Designing a minibinder against a DUF2489 protein

The target was a DUF2489 domain-containing protein from Weeksellaceae: MNKFELIKRDNIIKKMVSNSRAILTKQIDFVEGCFKMKVLIGNVTYIKPIDNIDLEIFSVFYHKMAFYPVGDEKEEYNKEFLEKLNLKIQLILDEFEKPILDKCEEIIKNSIF

The starting design was an 87-residue minibinder: MVEEFVRELVEFFAYALASRSAEERAERAHKVLRALGYEVDLRDLEEIAAGRRSPEGFKAVPERKLGEDVPLDEFSRRFLRRVMRLQ

Here is the predicted structure of the unmutated complex.
């Protein structure tokens, strides 16, 4: 890994830590924050995978949620359909919220490499 | 799988934009499916969007990407980008 790749990777890790704080403090929508984390993990993995912490939960959550509207996308949806969809979304959130928040705390507390 | 992915995409477009005409929703889904390289009959999508056919049993012939530039609105482009990461 050359000097430029090392600097880029460290910046991605800093963004992962910052995003983890944003999710924990609700500065970003939970689903949007998790989608951002999936992208950041992909970017860091392309340079060199993180191997001292298990980040798979973000990928699993992404696969379950990718078809659902996020943020202003919901404005394009019929309200009655969106209400039914939000029930399905909430079931997924009920399963994944606590484990993801715990992982975010782990990311902040431990030095990830 | 491919069939489940296409069915979910068709379902979201067929029902999600009920404020648009059934024809508009079907055209939007058709464009996204063509951009993904799937061969799909627009008339089948129109029947689903109109409520005359269930998306639950819908199947598309999977094809490799056709290399077409399909004009997509911003909603469809964002949606496509997100689901492409499912690989």
């Amino acid at each position: 890994m050359n000097k430029f790749e090392l600097i880029k990777r460290d910046n991605i890790i800093k963004k992962m830590v910052s995003n983890s704080r944003a999710i924990l403090t609700k500065q970003i929508d939970f689903v949007e924050g998790c989608f951002k984390m999936k992208v950041l993990i992909g970017n860091v993995t392309y340079i060199k995978p993180i191997d001292n912490i298990d980040l798979e939960i973000f990928s699993v959550f992404y696969h379950k949620m990718a078809f659902y509207p996020v943020g202003d996308e919901k404005e394009e949806y019929n309200k009655e359909f969106l209400e039914k969809l939000n029930l399905k979304i909430q079931l997924i959130l009920d399963e994944f919220e606590k484990p993801i928040l715990d992982k975010c705390e782990e990311i902040i507390k431990n030095s990830i490499f | 799988m491919v069939e489940e992915f296409v069915r979910e995409l068709v379902e979201f477009f067929a029902y999600a934009l009920a404020s648009r005409s059934a024809e508009e929703r079907a055209e939007r889904a058709h464009k996204v499916l063509r951009a993904l390289g799937y061969e799909v009959d627009l008339r089948d999508l129109e029947e689903i969007a109109a409520g005359r056919r269930s998306p639950e049993g819908f199947k598309a012939v999977p094809e490799r990407k056709l290399g077409e530039d399909v004009p997509l609105d911003e909603f469809s482009r964002r949606f496509l980008r997100r689901v492409m990461r499912l690989q």

The target site centered on a loop containing F67, Y68, P69 and V70, and another containing Y77 and N78. Nearby helices supplied the acidic D72, E73 and E76, along with the largely aromatic or nonpolar F35, Y62, H63, A66, F81 and L85. All structures and binding outcomes described here were computed, and none was measured.

1. Changing A to G at binder position 16 was computed to be favorable. The starting design had no reliable placement on the target, but now G16, in helix 1, hydrogen bonded through its backbone to the target's N78. Glycine's small size and flexibility may have let the main chains approach each other. This variant became the running best.

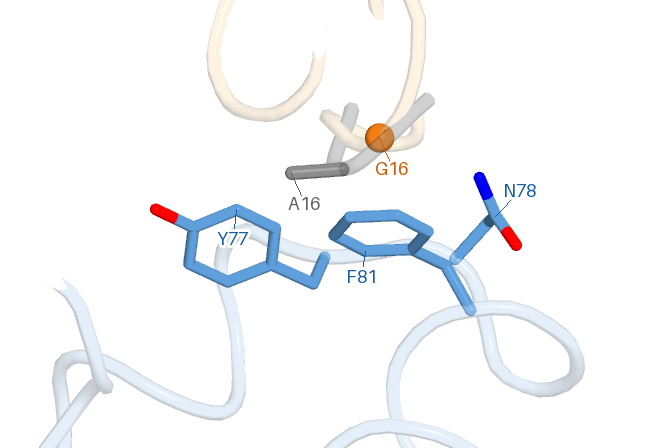
A to G at position 16, with the old side chain in gray, the new residue in orange and the target's Y77, N78 and F81 in blue. Only one of the repeated predictions is pictured each time, with dashes for its possible hydrogen bonds; a bond that most other predictions lack is treated as absent in the text.

2. With F to W at position 12, the variant was expected to be a weaker binder than the running best. F12, in helix 1, sat against the target's F67, Y68, Y77, F81 and L85. Tryptophan reached the target's P69 but lost F81, as did the binder's E11. The larger ring probably fitted this hydrophobic cluster less well, and phenylalanine stayed.

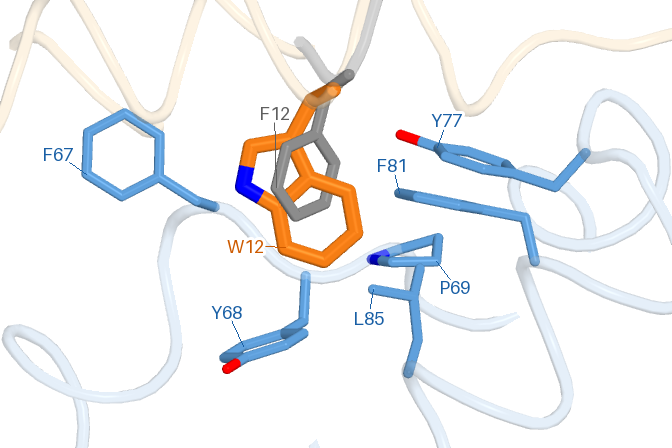
F to W at position 12, among the target's F67, Y68, P69, Y77, F81 and L85.

3. The change of L to F at position 17 was computed to be unfavorable and was dropped. This loop leucine had rested on the target's E76 and Y77, whereas the variant could not be placed with confidence. A rigid ring may have been hard to accommodate there.

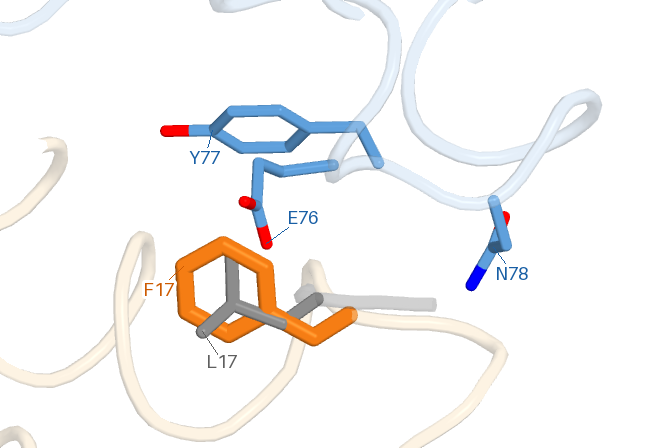
L to F at position 17, near the target's E76, Y77 and N78.

4. Changing A to I at position 18 was expected to give a weaker binder. Both versions of this loop residue formed a main-chain hydrogen bond with the target's E76 and touched its Y77 and N78. Isoleucine also leaned on E76, but its branched bulk may have strained the binder's loop. Alanine stayed.

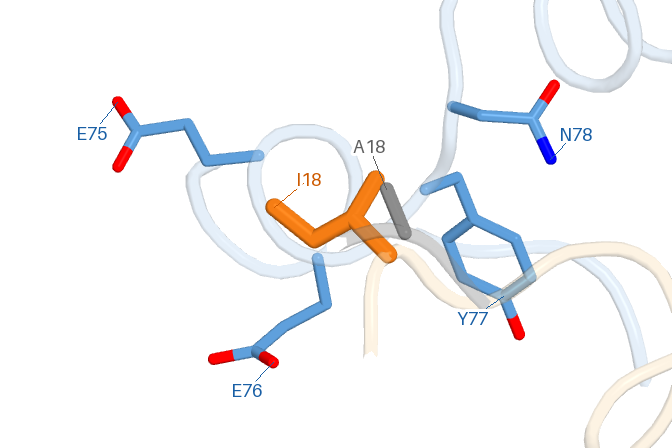
A to I at position 18, beside the target's E75, E76, Y77 and N78.

5. A variant combining E to Y at position 8, L to Y at position 17 and L to V at position 86 was expected to be a far weaker binder. Previously, E8 had touched the target's F67, L17 its E76 and Y77, and L86, in helix 4, its Y62, H63, A66 and F67. No dependable bound arrangement remained, and the loss could not be assigned to one change. All were discarded.

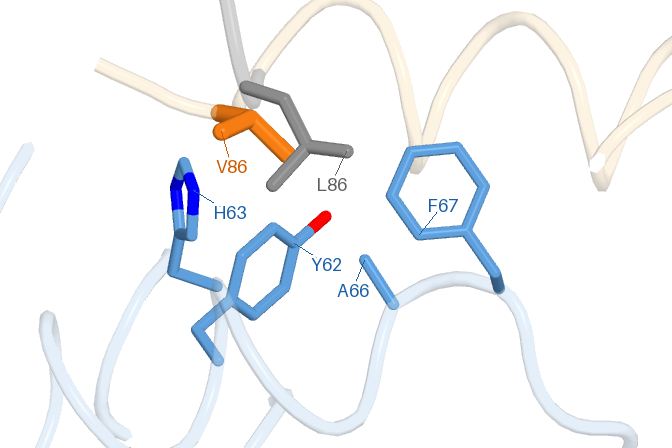
L to V at position 86, with the target's Y62, H63, A66 and F67.

6. Changing E to P at position 68 was computed to be unfavorable and was not kept. This loop position made no lasting target contact before or after, so contacts did not explain the result. Proline may have restricted the loop's shape.

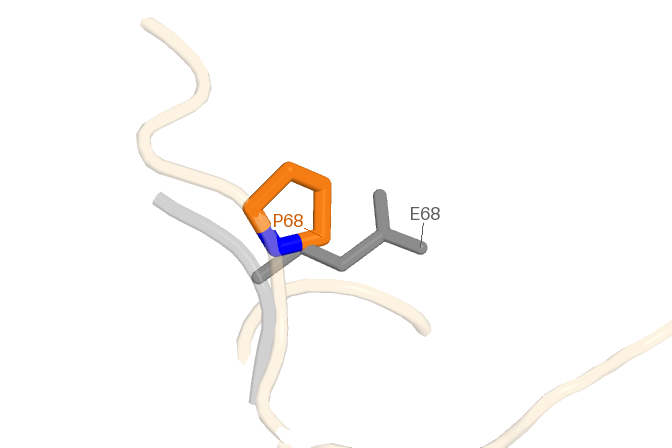
E to P at position 68, with no target residue close enough to show.

7. The change of E to N at position 11 was computed to be roughly neutral. Both side chains lay against the target's F81 from helix 1, suggesting that this contact did not need a negative charge. The running best kept glutamate.

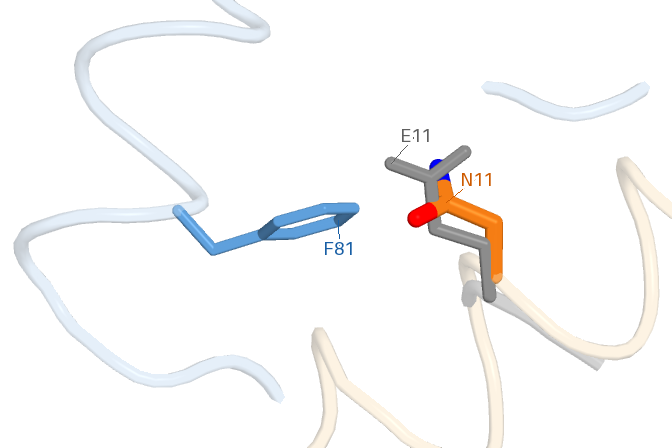
E to N at position 11, next to the target's F81.

8. With E to P at position 74, the variant was expected to be a stronger binder and became the running best. Neither residue consistently touched the target, leaving no direct explanation. Proline might have steadied this part of helix 4, next to the binder's F75.

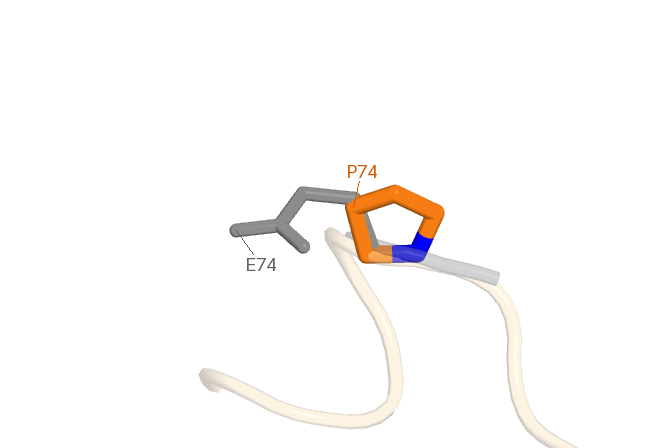
E to P at position 74, with no target residue within drawing range.

9. Together, E to Q at position 8 and A to G at position 18 were computed to be favorable, and both were carried forward. Q8 still met the target's F67 from helix 1. G18 kept the main-chain hydrogen bond with the target's E76 while giving up packing against Y77 and N78. A preference for small residues would fit the earlier isoleucine result, but removing the charge at position 8 could also have helped.

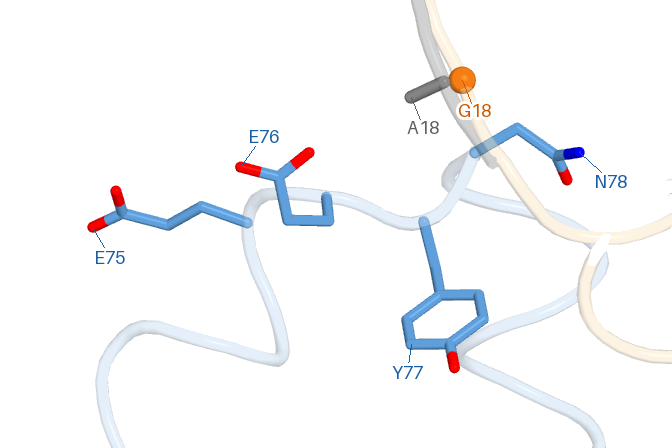
A to G at position 18, alongside the target's E75, E76, Y77 and N78.

10. Combining R to G at position 64, E to W at position 68 and Q to L at position 87 was computed to be strongly unfavorable. None of the original loop residues had a persistent target contact, yet the variant had no reliable binding position. The cause may have lain in the binder's own fold. The changes were dropped.

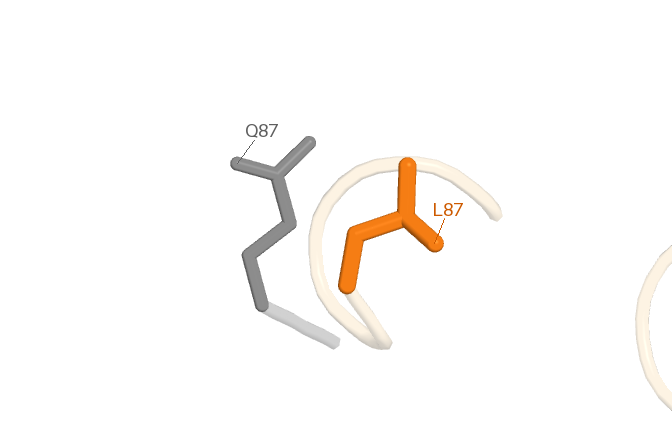
Q to L at position 87, overlaid on the earlier design's pose, with no target residue near enough to draw.

11. With R to K at position 20, the variant was expected to bind about as well as the running best. The loop arginine had formed a salt bridge with the target's E76, while lysine made no regular contact. That bridge apparently contributed little, although arginine was retained.

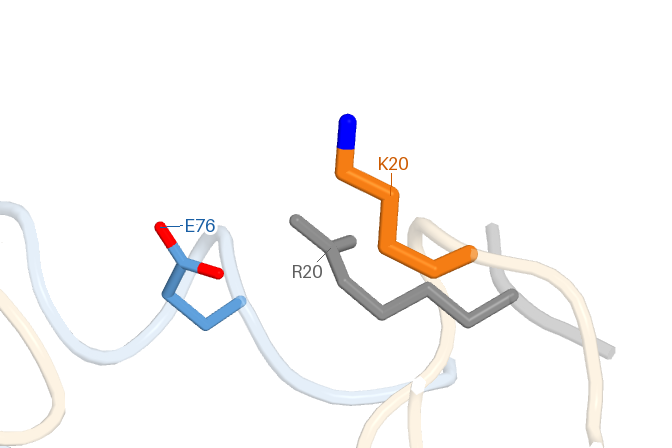
R to K at position 20, with the target's E76.

12. Changing F to L at position 75 was expected to give a far weaker binder. From helix 4, F75 had lain against the target's E73, E76 and Y77. Leucine lost the Y77 contact, and the backbone hydrogen bond from the binder's Y15 to the target's N78 also disappeared. The broad ring may have braced this region in a way leucine could not, and it stayed.

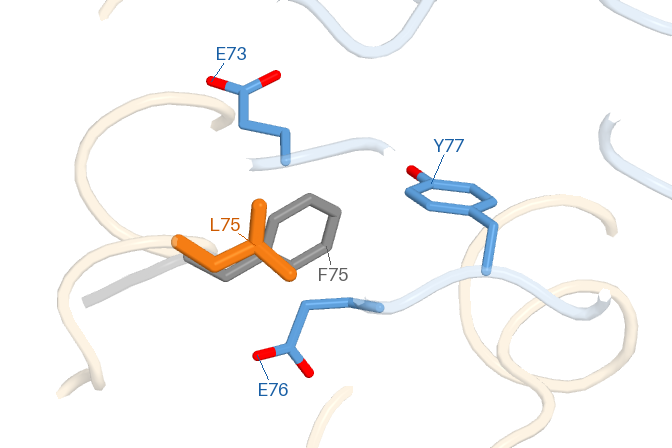
F to L at position 75, facing the target's E73, E76 and Y77.

13. A variant with A to R at position 50, E to V at position 63 and R to P at position 85 was expected to be a stronger binder. Position 50, in helix 3, and position 63, in a loop, had no stable target contacts either way. In helix 4, R85 had rested on the target's V39 and Y62, whereas proline only grazed Y62. The binder's Y15 also lost its packing against the target's F81. These losses did not explain the gain, and all three changes were kept without any being isolated.

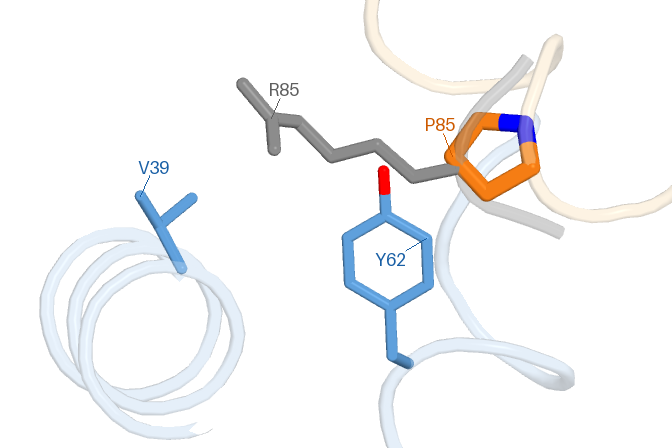
R to P at position 85, near the target's V39 and Y62.

14. The combination of F to I at position 12, G to Y at position 16 and L to V at position 86 was computed to be highly unfavorable and was discarded. I12 retained only the target's F67 and Y77, and V86 had no sustained contact. The binder's E11 also lost the target's F81, and the binder's Y15 its hydrogen bond to N78. Y16 kept a main-chain bond with the target's N78 and reached Y77, F81 and L85, while the binder's V83 gained the target's A66. The new packing apparently could not make up for what was lost.

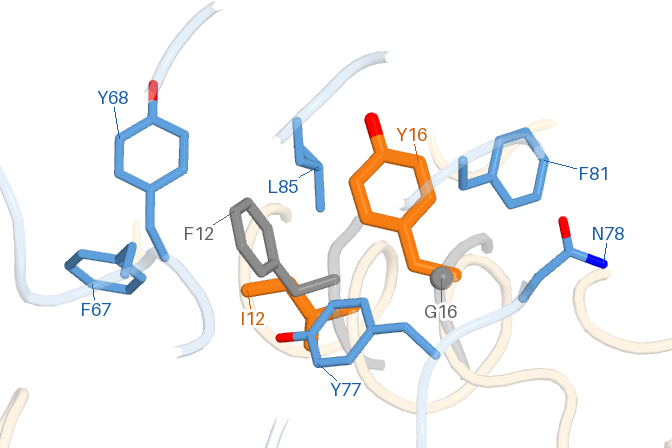
G to Y at position 16 and F to I at position 12, with the target's F67, Y68, Y77, N78, F81 and L85.

15. Changing Y to H at position 15, P to I at position 55 and F to L at position 58 was computed to be favorable, and all three joined the running best. H15, in helix 1, preserved the backbone hydrogen bond to the target's N78. The other two sat in loops without lasting target contacts, so the source of the gain was unclear.

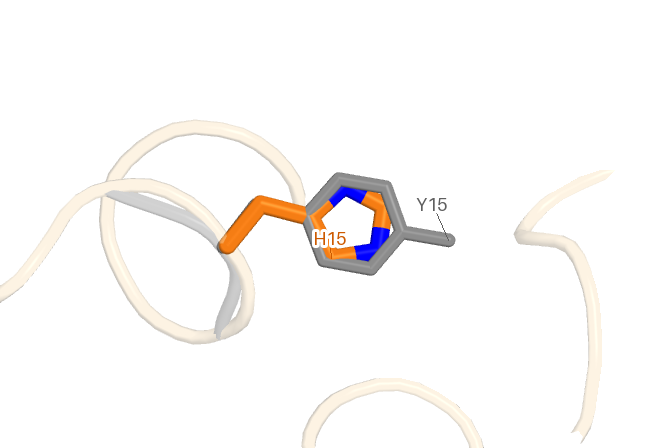
Y to H at position 15, with no target residue close enough to be drawn.

16. With F to V at position 12 and R to V at position 82, the variant was expected to be a much weaker binder. F12 had occupied the hydrophobic cluster. R82, in helix 4, had packed against the target's F35, Y62 and A66, hydrogen bonded to Y62 and the backbone of Y68, and formed a salt bridge with E73. Valine offers neither a ring nor arginine's reach and charge, so either change could explain why no convincing complex emerged. Neither was kept.

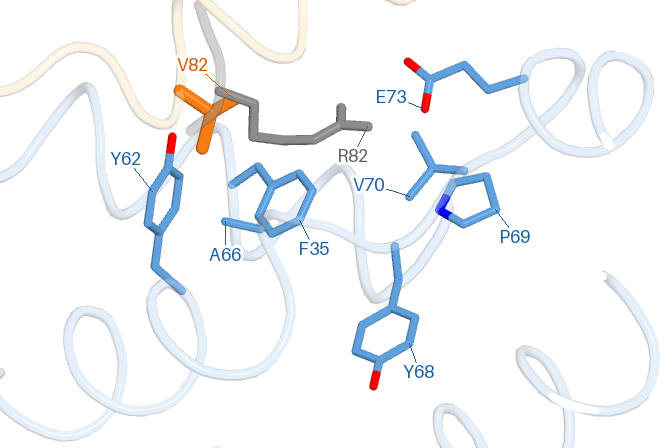
R to V at position 82, overlaid on the earlier design's pose, with the target's F35, Y62, A66, Y68, P69, V70 and E73.

17. Pairing Q to L at position 8 with F to L at position 75 was computed to be strongly unfavorable, and the pair was dropped. L8 still touched the target's F67, L75 this time retained its E73, E76 and Y77, and the binder's V83 gained the target's A66. Contacts therefore did not explain the decline. It echoed variant 12, however, suggesting that leucine could reach the same neighbors without replacing the ring's fit.

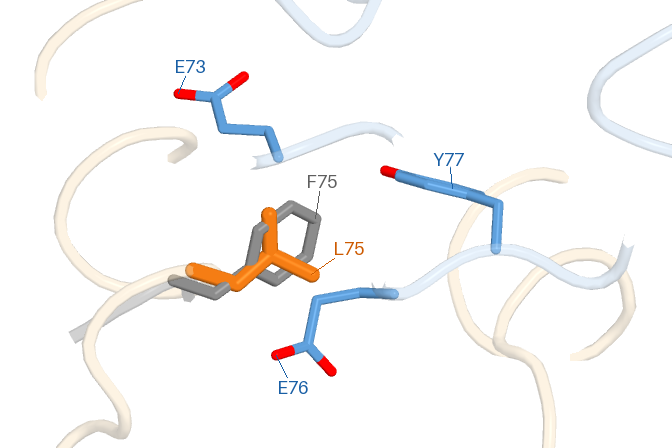
F to L at position 75, beside the target's E73, E76 and Y77.

The overall best was variant 15, which had a confidently predicted interface and was expected to be a far stronger binder than the start: MVEEFVRQLVEFFAHGLGSRSAEERAERAHKVLRALGYEVDLRDLEEIARGRRSIEGLKAVPVRKLGEDVPLDPFSRRFLRRVMPLQ

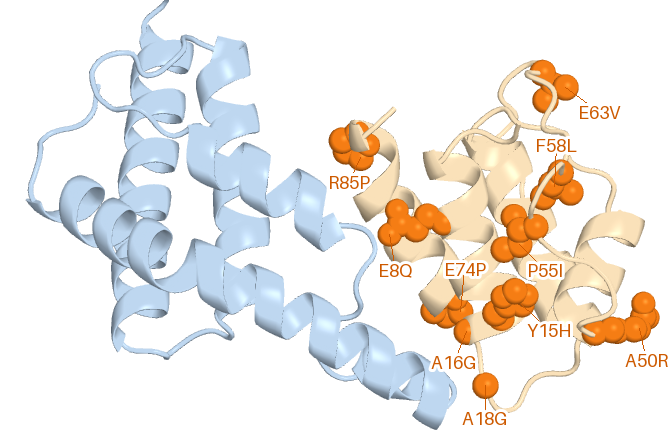
The whole final complex, with the target in pale blue, the binder in pale orange and side chains that differ from the start as orange spheres.

The predictions favored phenylalanine at binder position 12, against the target's hydrophobic cluster, and at position 75, against its E73, E76 and Y77. The binder's R82 supplied a long, positively charged side chain, and its L86 covered a largely nonpolar patch, though both were changed only in combinations. The binder's F5, Q8, F79 and V83 surrounded the target's F67, while the binder's R28 and R78 paired with the site's acidic residues.

Along binder positions 15 to 18, the predictions favored backbone hydrogen bonds to the target's E76 and N78, with glycine at 16, leucine at 17 and probably a small residue at 18. Positions 11 and 20 tolerated the polar replacements tried. The predictions argued against resizing F12, placing an aromatic ring at 17, adding bulk at 18, using leucine at 75 or putting proline at 68.